# Designing a minibinder for an Okeania leucine-rich repeat protein

Target, a leucine-rich repeat domain-containing protein from Okeania (possibly one domain of it): MNFPKTNQQNQIPRRFRERIQVAKDKKLKELNLSNVSLSRDDEILTEIPTEVWKLEQLEVLNLRNNQLTNISESISKLTNLTRLYLGGNQLTTIPDSISKLRNLTGLDLSDNQLKNIPESISKLINLTGLYLGGNQLTNIPESITQLTNLIRLDLSDNQLTTIPDTNLRN

Starting binder, 76 residues: MRVRRFESASGEYTLEIEESEDGKRATLRLYRNGKLILEISAERSSSGQPVDIIAMAIAREIRFGKKPIPFRRVEE

A model of the two together, with the target as the first chain:
Amino acid sequence: MNFPKTNQQNQIPRRFRERIQVAKDKKLKELNLSNVSLSRDDEILTEIPTEVWKLEQLEVLNLRNNQLTNISESISKLTNLTRLYLGGNQLTTIPDSISKLRNLTGLDLSDNQLKNIPESISKLINLTGLYLGGNQLTNIPESITQLTNLIRLDLSDNQLTTIPDTNLRN
Amino acid sequence: MRVRRFESASGEYTLEIEESEDGKRATLRLYRNGKLILEISAERSSSGQPVDIIAMAIAREIRFGKKPIPFRRVEE
């Protein structure tokens, strides 16, 4: 009896299984498991295949436009990531273990269902771009101010409340 | 679209705020000596303070933290 679940299911689209295998065989630094915006249901991921966590050489992981609802703590194994694209999923939370990806310069979390961002995001000190547009954020963590290398911060299409600040007006 | 410009007393920093006609979206661009160093895009909910104030507060904290630098609006 072999179900389940949990792990690499036979539901992984063949093109993604092939890309994962090639990335493993050739030690590729980039893996694209994204969909175009008009994907069919049987061609999308509901969880990240567990073989991905073995690809510790990865520098770019693209998971855009799937149906991921969470991210495994095993994301912390991918310590060489500089770019992580998670836009267009169904994420409601981000694990604190994301903070171990200290080489990240770009993090795309756009178009998810996030209501909060973990305070540990501040440990990603090399971020130059953080994309949080199209979520359900009402505020951002105070620790985001520790991201002093940040050049782009996208908070569009959220539910932000105003923070009073008269210091910018004389 | 409306654009407002500000500068620090020394002129080292300039700040532009581009706001949509309905006031719900804003993009803040902070320059140091003419080079873009921070861009924040934001959109407010239907309530609360104007979105440009939210973007300014975030930008100030990210770049100036404990040492607030006053900006003056550049006259048109």

The site lies near the C-terminal end of the target sequence. The binder's fourth strand pairs with the target backbone along I151–S156, while its helix lies against target I140, T145 and L160.

All structures and outcomes here are computed, so however plausible, they remain predictions. Each round makes replacements in the parent, the best design so far. Replaced residues always belong to the binder.

## Round 1: I37V+I62Y

Problem: What follows from shortening a strand isoleucine and making a helix isoleucine aromatic?

Solution: The variant is expected to be a weaker binder, and the parent stays. I37 only grazes target L150 and I151, whereas I62 rests on target T145. Tyrosine may be too bulky there, but the variant cannot be placed reliably on the target, and neither replacement is tested alone.

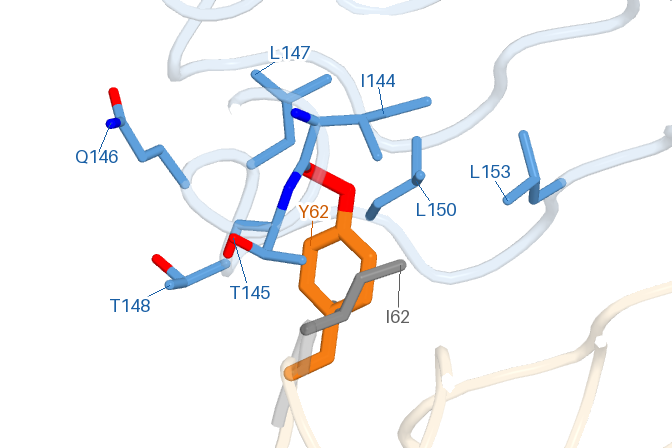
I62Y near target T145, L147 and L150, with the old side chain gray, the new one orange and target residues blue. The close-ups each come from a single predicted structure, whose polar contacts are dashed; a bond that most other predictions lack is treated as absent in the text.

## Round 2: I54F+F71P

Problem: How does the binder fare with phenylalanine in the helix and proline in a loop?

Solution: Predicted binding is much weaker, so both are dropped. I54 packs against target L160, and F71 has no consistent target contact. No dependable binding position emerges for the variant. A larger ring at 54 could crowd the interface, or proline could disturb the binder's own fold.

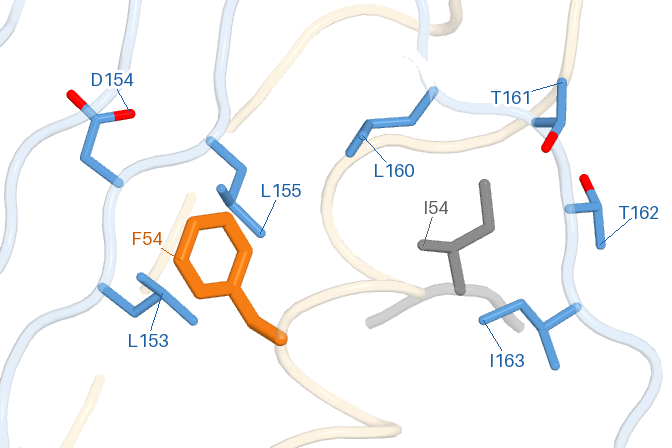
I54F near target L155, L160 and I163, with the variant laid onto the parent's pose.

## Round 3: F6V+E39L

Problem: What is the effect of valine in the first strand and leucine in the fourth?

Solution: The pair scores below the parent and is discarded. E39 forms backbone hydrogen bonds with target I151 and L153 and a salt bridge with target R152, which leucine cannot make. F6 lacks steady target contact but may support the fold. With the variant's placement uncertain, either could be responsible.

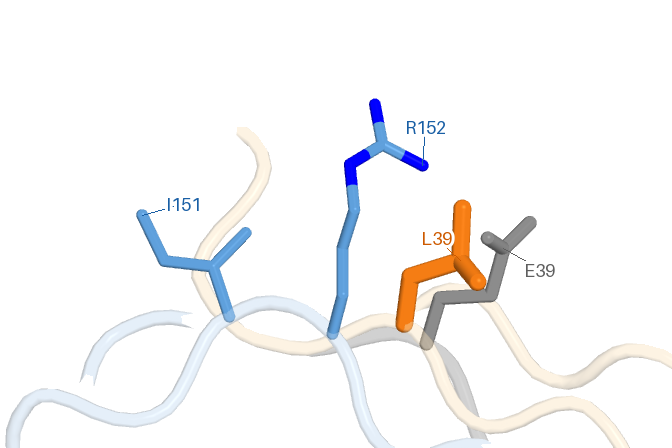
E39L beside target I151 and R152.

## Round 4: S41M+R63E

Problem: What happens with methionine in the pairing strand and a charge reversal in the helix?

Solution: The pair is predicted to be tolerated, with no gain, so the parent stays. M41 keeps serine's backbone bonds to target L153, L155 and S156, which need no particular side chain. E63 gives up arginine's hydrogen bonds to the backbone of target T148 and L150, and binder S45 and I58 also lose contacts. These losses leave the unchanged outcome unexplained.

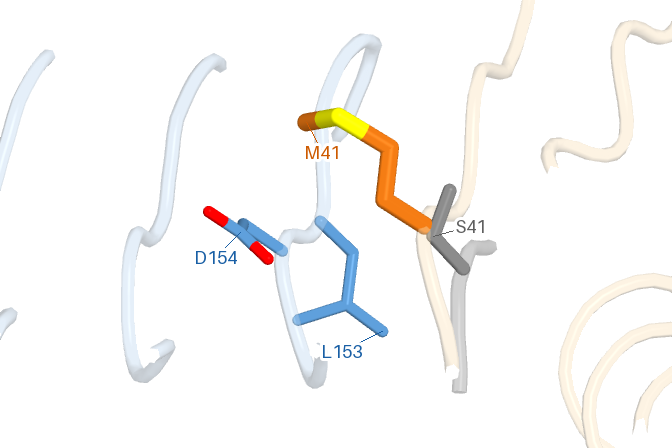
S41M beside target L153 and D154.

## Round 5: L38A+I58A

Problem: How does trimming a strand leucine and a helix isoleucine to alanine affect the design?

Solution: It is predicted to be severely damaging, and the parent is kept. L38 packs against target I151 and I58 against target I140, while the variant has no trustworthy placement. Removing so much nonpolar surface probably leaves the interface underfilled, though each position's share is unknown.

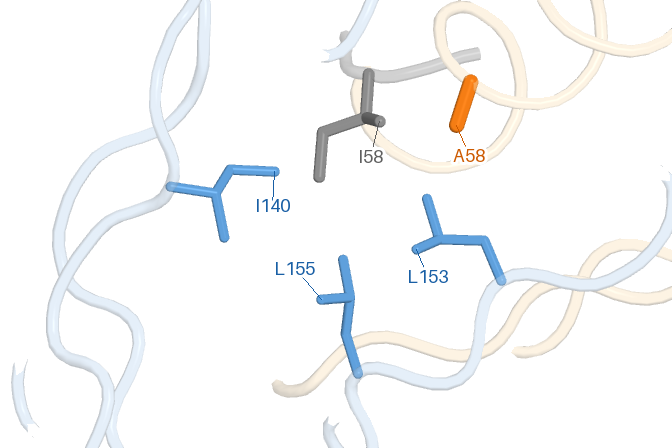
I58A near target I140, L153 and L155.

## Round 6: I37G+F71L

Problem: What comes of glycine in the pairing strand and leucine in a loop?

Solution: Predicted binding is about the same, and neither is adopted. G37, like isoleucine, only brushes target L150 and I151, and position 71 still has no steady target contact. Neither original side chain seems essential, which shifts suspicion toward I62Y in round 1. In round 2, proline itself could still have mattered.

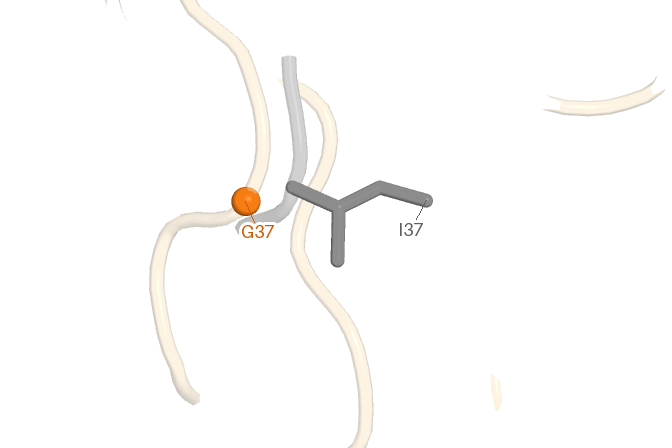
I37G, with no target residue close enough to be drawn.

## Round 7: Q49F

Problem: What does an aromatic ring do in the loop before the helix?

Solution: Q49F is expected to give a weaker binder and is set aside. Q49 has no consistent target contact in this parent, and the variant's binding position is unresolved, so contacts do not explain the decline. The ring may suit the loop's shape poorly.

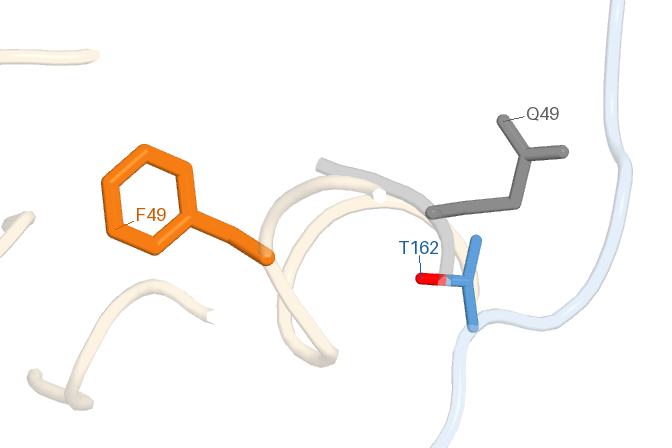
Q49F near target T162, with the variant laid onto the parent's pose.

## Round 8: S45H

Problem: How does histidine compare with serine just after the pairing strand?

Solution: The variant scores level with the parent, which is retained. H45 still touches target Q159 but loses the backbone hydrogen bond to target L160, and binder I54 no longer packs against L160 either. These contacts appear dispensable in this design.

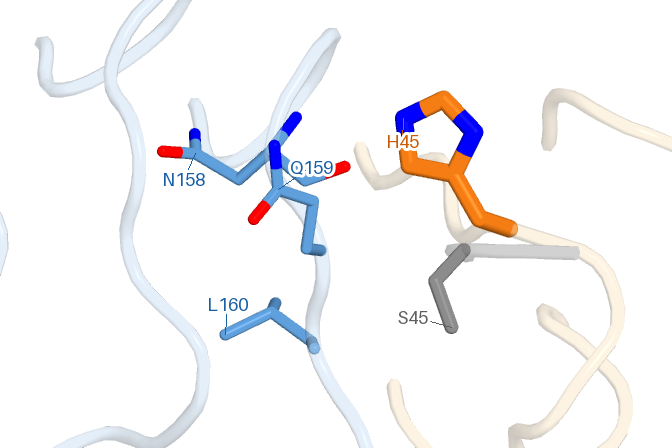
S45H beside target N158, Q159 and L160.

## Round 9: L38Y+I62S

Problem: What results from tyrosine in the pairing strand and serine in the helix?

Solution: The variant scores far below the parent and is rejected. It loses any reliable placement, whereas the parent sets L38 against target I151 and I62 against target T145. Both replacements put a hydroxyl into a nonpolar contact, and both change its size. Either could be costly.

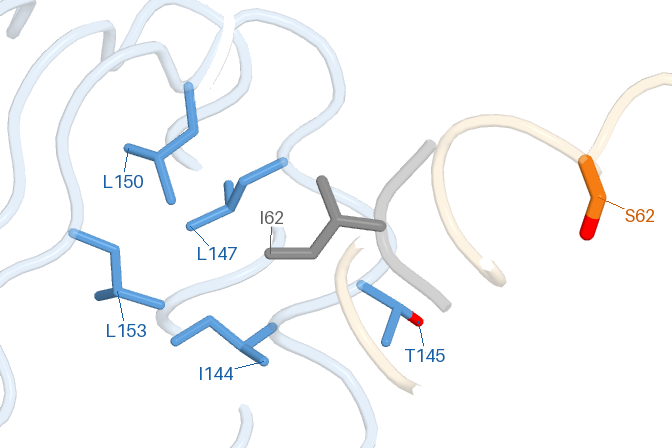
I62S near target T145, L147 and L150, with the variant laid onto the parent's pose.

## Round 10: S41K+E61R

Problem: What happens when the pairing strand and the helix each receive a basic residue?

Solution: The pair is predicted to be advantageous and becomes the new parent. K41 keeps serine's backbone bonds and its contact with target D154. R61 still rests on target T145, as glutamate did, and adds packing and a hydrogen bond with target T166. That reach may help, as may positive charge near the target's acidic residues, but the replacements are not separated.

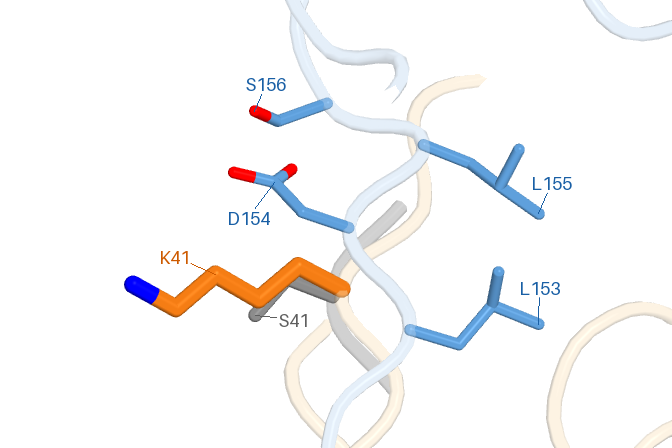
S41K beside target L153, D154, L155 and S156.

## Round 11: I62L

Problem: Does swapping a helix isoleucine for its isomer matter?

Solution: I62L is predicted to be tolerated without benefit, so I62 stays. Leucine rests on target T145 just as isoleucine does. Elsewhere, binder R25 gains a salt bridge with target D157 and binder E43 reaches target N158, while binder L38, E39 and K41 shed some contacts. Alongside rounds 1 and 9, this suggests that a medium aliphatic side chain suits position 62.

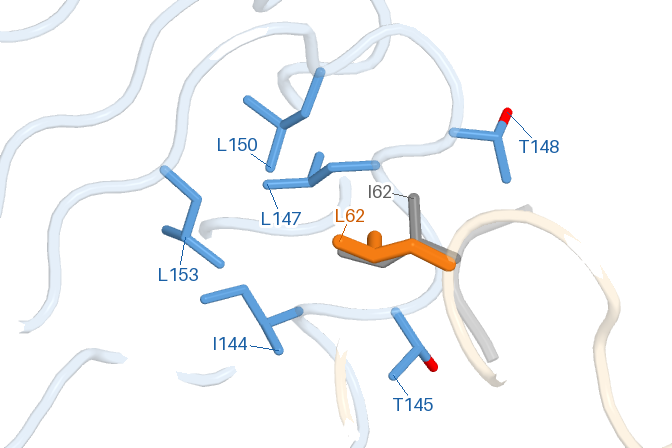
I62L near target I144, T145 and L150.

## Round 12: E43T+I58F

Problem: How do threonine in the pairing strand and phenylalanine in the helix perform?

Solution: This variant is expected to be a stronger binder, and both replacements carry forward. T43 removes a negative charge next to target D157, keeps a hydrogen bond to its backbone and adds one to target N158. Binder R25 now forms a salt bridge with D157. F58 extends isoleucine's contact with target I140 to I144 and L155. Less repulsion and fuller packing could both contribute, apparently outweighing lost backbone bonds to target L160 and T161.

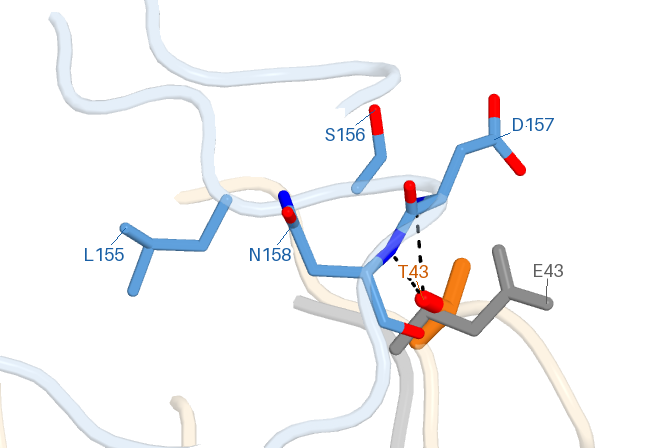
E43T beside target S156, D157 and N158.

## Round 13: Q49P

Problem: What is the effect of proline in the loop before the helix?

Solution: Predicted binding is stronger, and Q49P joins the parent. Glutamine only skims target T161, whereas proline packs against it, and binder F58 now also reaches target L153. Since phenylalanine here scored below an earlier parent, hydrophobicity alone is an unlikely explanation. Proline's compact ring may hold the loop in a favorable shape.

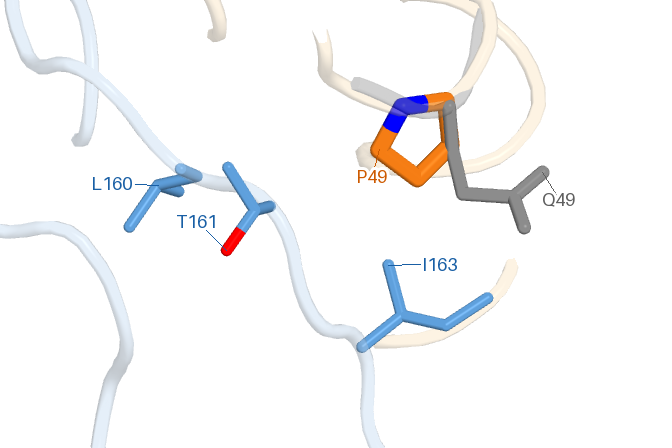
Q49P near target L160, T161 and I163.

## Round 14: G48R+R63D

Problem: What follows from arginine in that loop and aspartate in the helix?

Solution: The variant scores far below the parent, and neither replacement is kept. R48, like glycine, makes only glancing contact with target T161. D63 loses the hydrogen bonds to target T148 and L150, and binder L38, S45 and A57 lose packing. Because R63E was tolerated in round 4, those bonds may not be the whole explanation. The loop may need glycine's flexibility, or aspartate may weaken the helix.

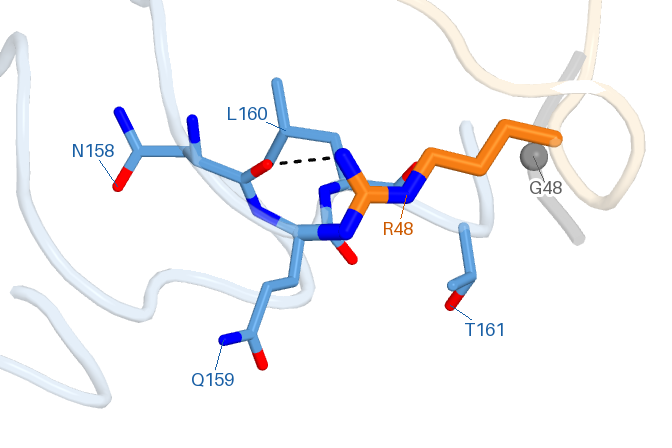
G48R near target Q159, L160 and T161.

## Round 15: A57E+F58L

Problem: How does the design respond to glutamate and leucine at adjacent helix positions?

Solution: The pair is predicted to be damaging, so the parent stands. F58 spans target I140, I144, L153, L155 and P164, but leucine reaches only I140. E57 keeps alanine's contact with target I163 and loses P164, as does binder R61. Thinner packing and a charge against nonpolar surface are both plausible causes, and a regained backbone bond from binder S45 does not compensate.

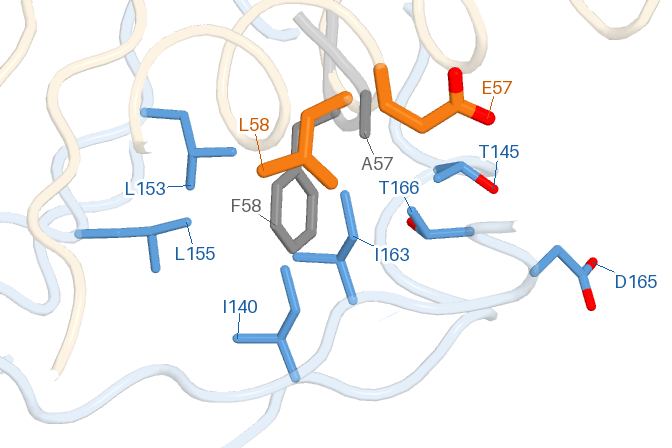
A57E+F58L near target I140, L153, L155 and I163.

## Round 16: K41A+K66R

Problem: What happens when a strand lysine becomes alanine and a loop lysine becomes arginine?

Solution: Predicted binding is essentially unchanged, and the parent is retained. A41 preserves the backbone bonds and the contact with target D154. R66 turns a marginal contact with target D165 into a salt bridge, without net gain. Position 41 seems to act mainly through its backbone, hinting that E61R mattered more in round 10, although the present replacements could offset each other.

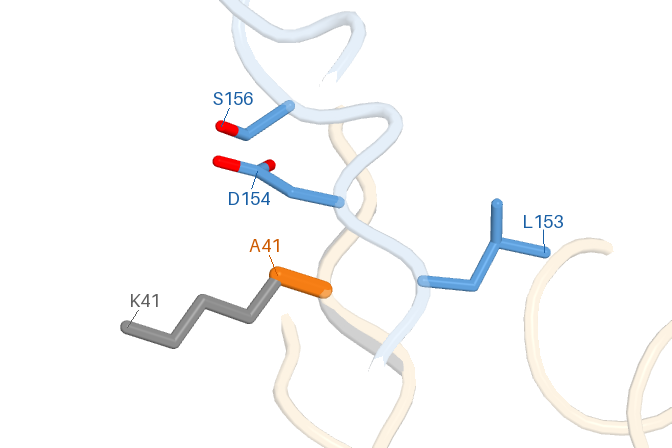
K41A beside target L153, D154 and S156.

## Round 17: L38F+R63S

Problem: What do phenylalanine in the pairing strand and serine in the helix bring?

Solution: The variant is expected to be a much weaker binder and is dropped. F38 keeps leucine's packing with target L150 and I151 and adds L153, while binder I62 gains L150. S63 loses arginine's hydrogen bonds to target T148 and L150. That loss may contribute, but given the tolerated R63E, an awkward fit of the ring is also possible. More contacts need not mean a better design.

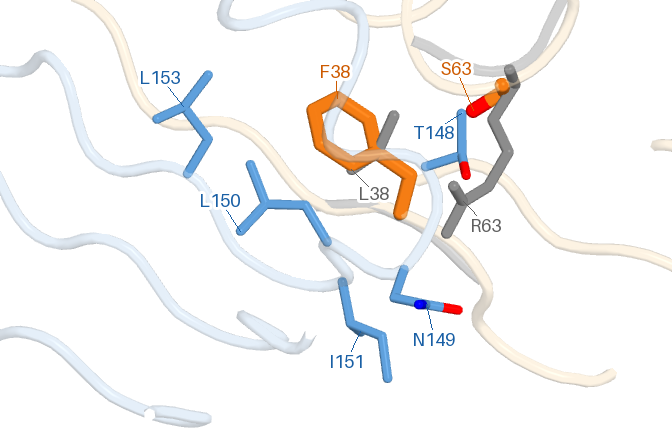
L38F+R63S near target T148, L150, I151 and L153.

## Round 18: R25L+L36F

Problem: How do leucine in the third strand and phenylalanine in the fourth compare with the parent?

Solution: The pair scores below the parent, which stays. L25 cannot form arginine's salt bridge with target D157 and only grazes target S156. F36 packs against target I151 and R152, where leucine hardly reached R152. The lost charge pairing plausibly outweighs the added packing, though neither is tested alone.

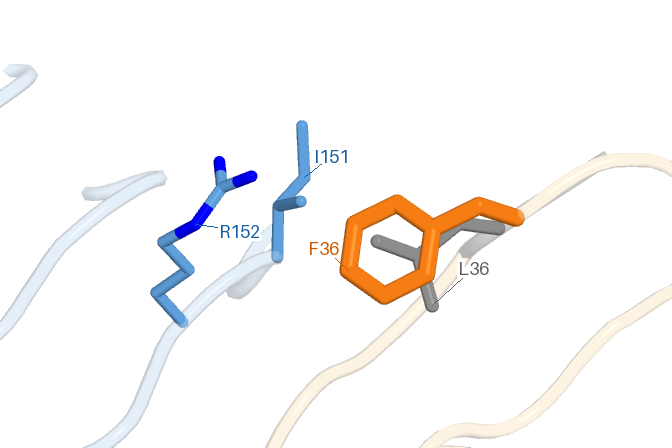
L36F beside target I151 and R152.

## The resulting design

The best design overall carries S41K+E43T+Q49P+I58F+E61R. It scores far above the starting binder, and its interface is predicted with confidence.

Final sequence: MRVRRFESASGEYTLEIEESEDGKRATLRLYRNGKLILEIKATRSSSGPPVDIIAMAFARRIRFGKKPIPFRRVEE

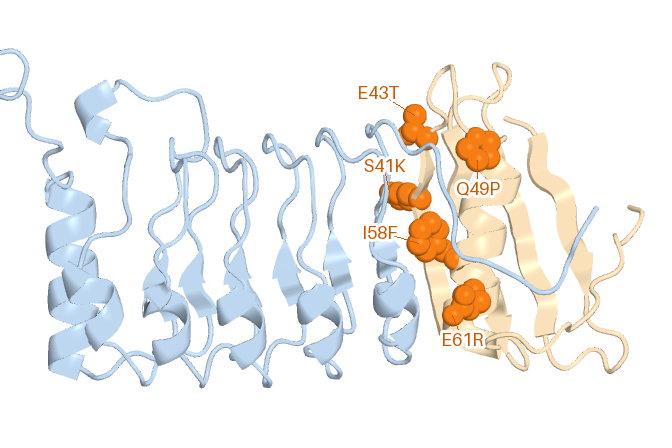
The final complex, with the target pale blue, the binder pale orange and side chains that differ from the start as orange spheres.

## What this target wants from a binder

The predictions favor a binder strand paired with target I151–S156 through the backbones of positions 39 and 41. Position 41 accepts varied side chains, while glutamate at 39 complements target R152. Near target D157, the favored arrangement is neutral threonine at binder 43 and arginine at 25.

The nonpolar contacts favor phenylalanine at binder 58, covering the patch around target I140, I144, L153 and L155. It is supported by leucine at 38, isoleucine at 54, alanine at 57 and isoleucine or leucine at 62. In the loop, the favored design keeps glycine at 48 and sets proline at 49 against target T161.

At the rim, the predictions favor arginine at binder 61, which in the final model forms a salt bridge with target E142 and a hydrogen bond to the backbone of target D165. Arginine at 63 reaches the backbone of target T148 and L150, though glutamate is tolerated in one pairing.

The predictions disfavor phenylalanine at 49. With less certainty, because the replacements come in pairs, they also argue against shrinking 58, resizing 38 or 62, enlarging 54, charging 57, shortening 63 to serine or aspartate, and removing the salt bridges at 25 and 39.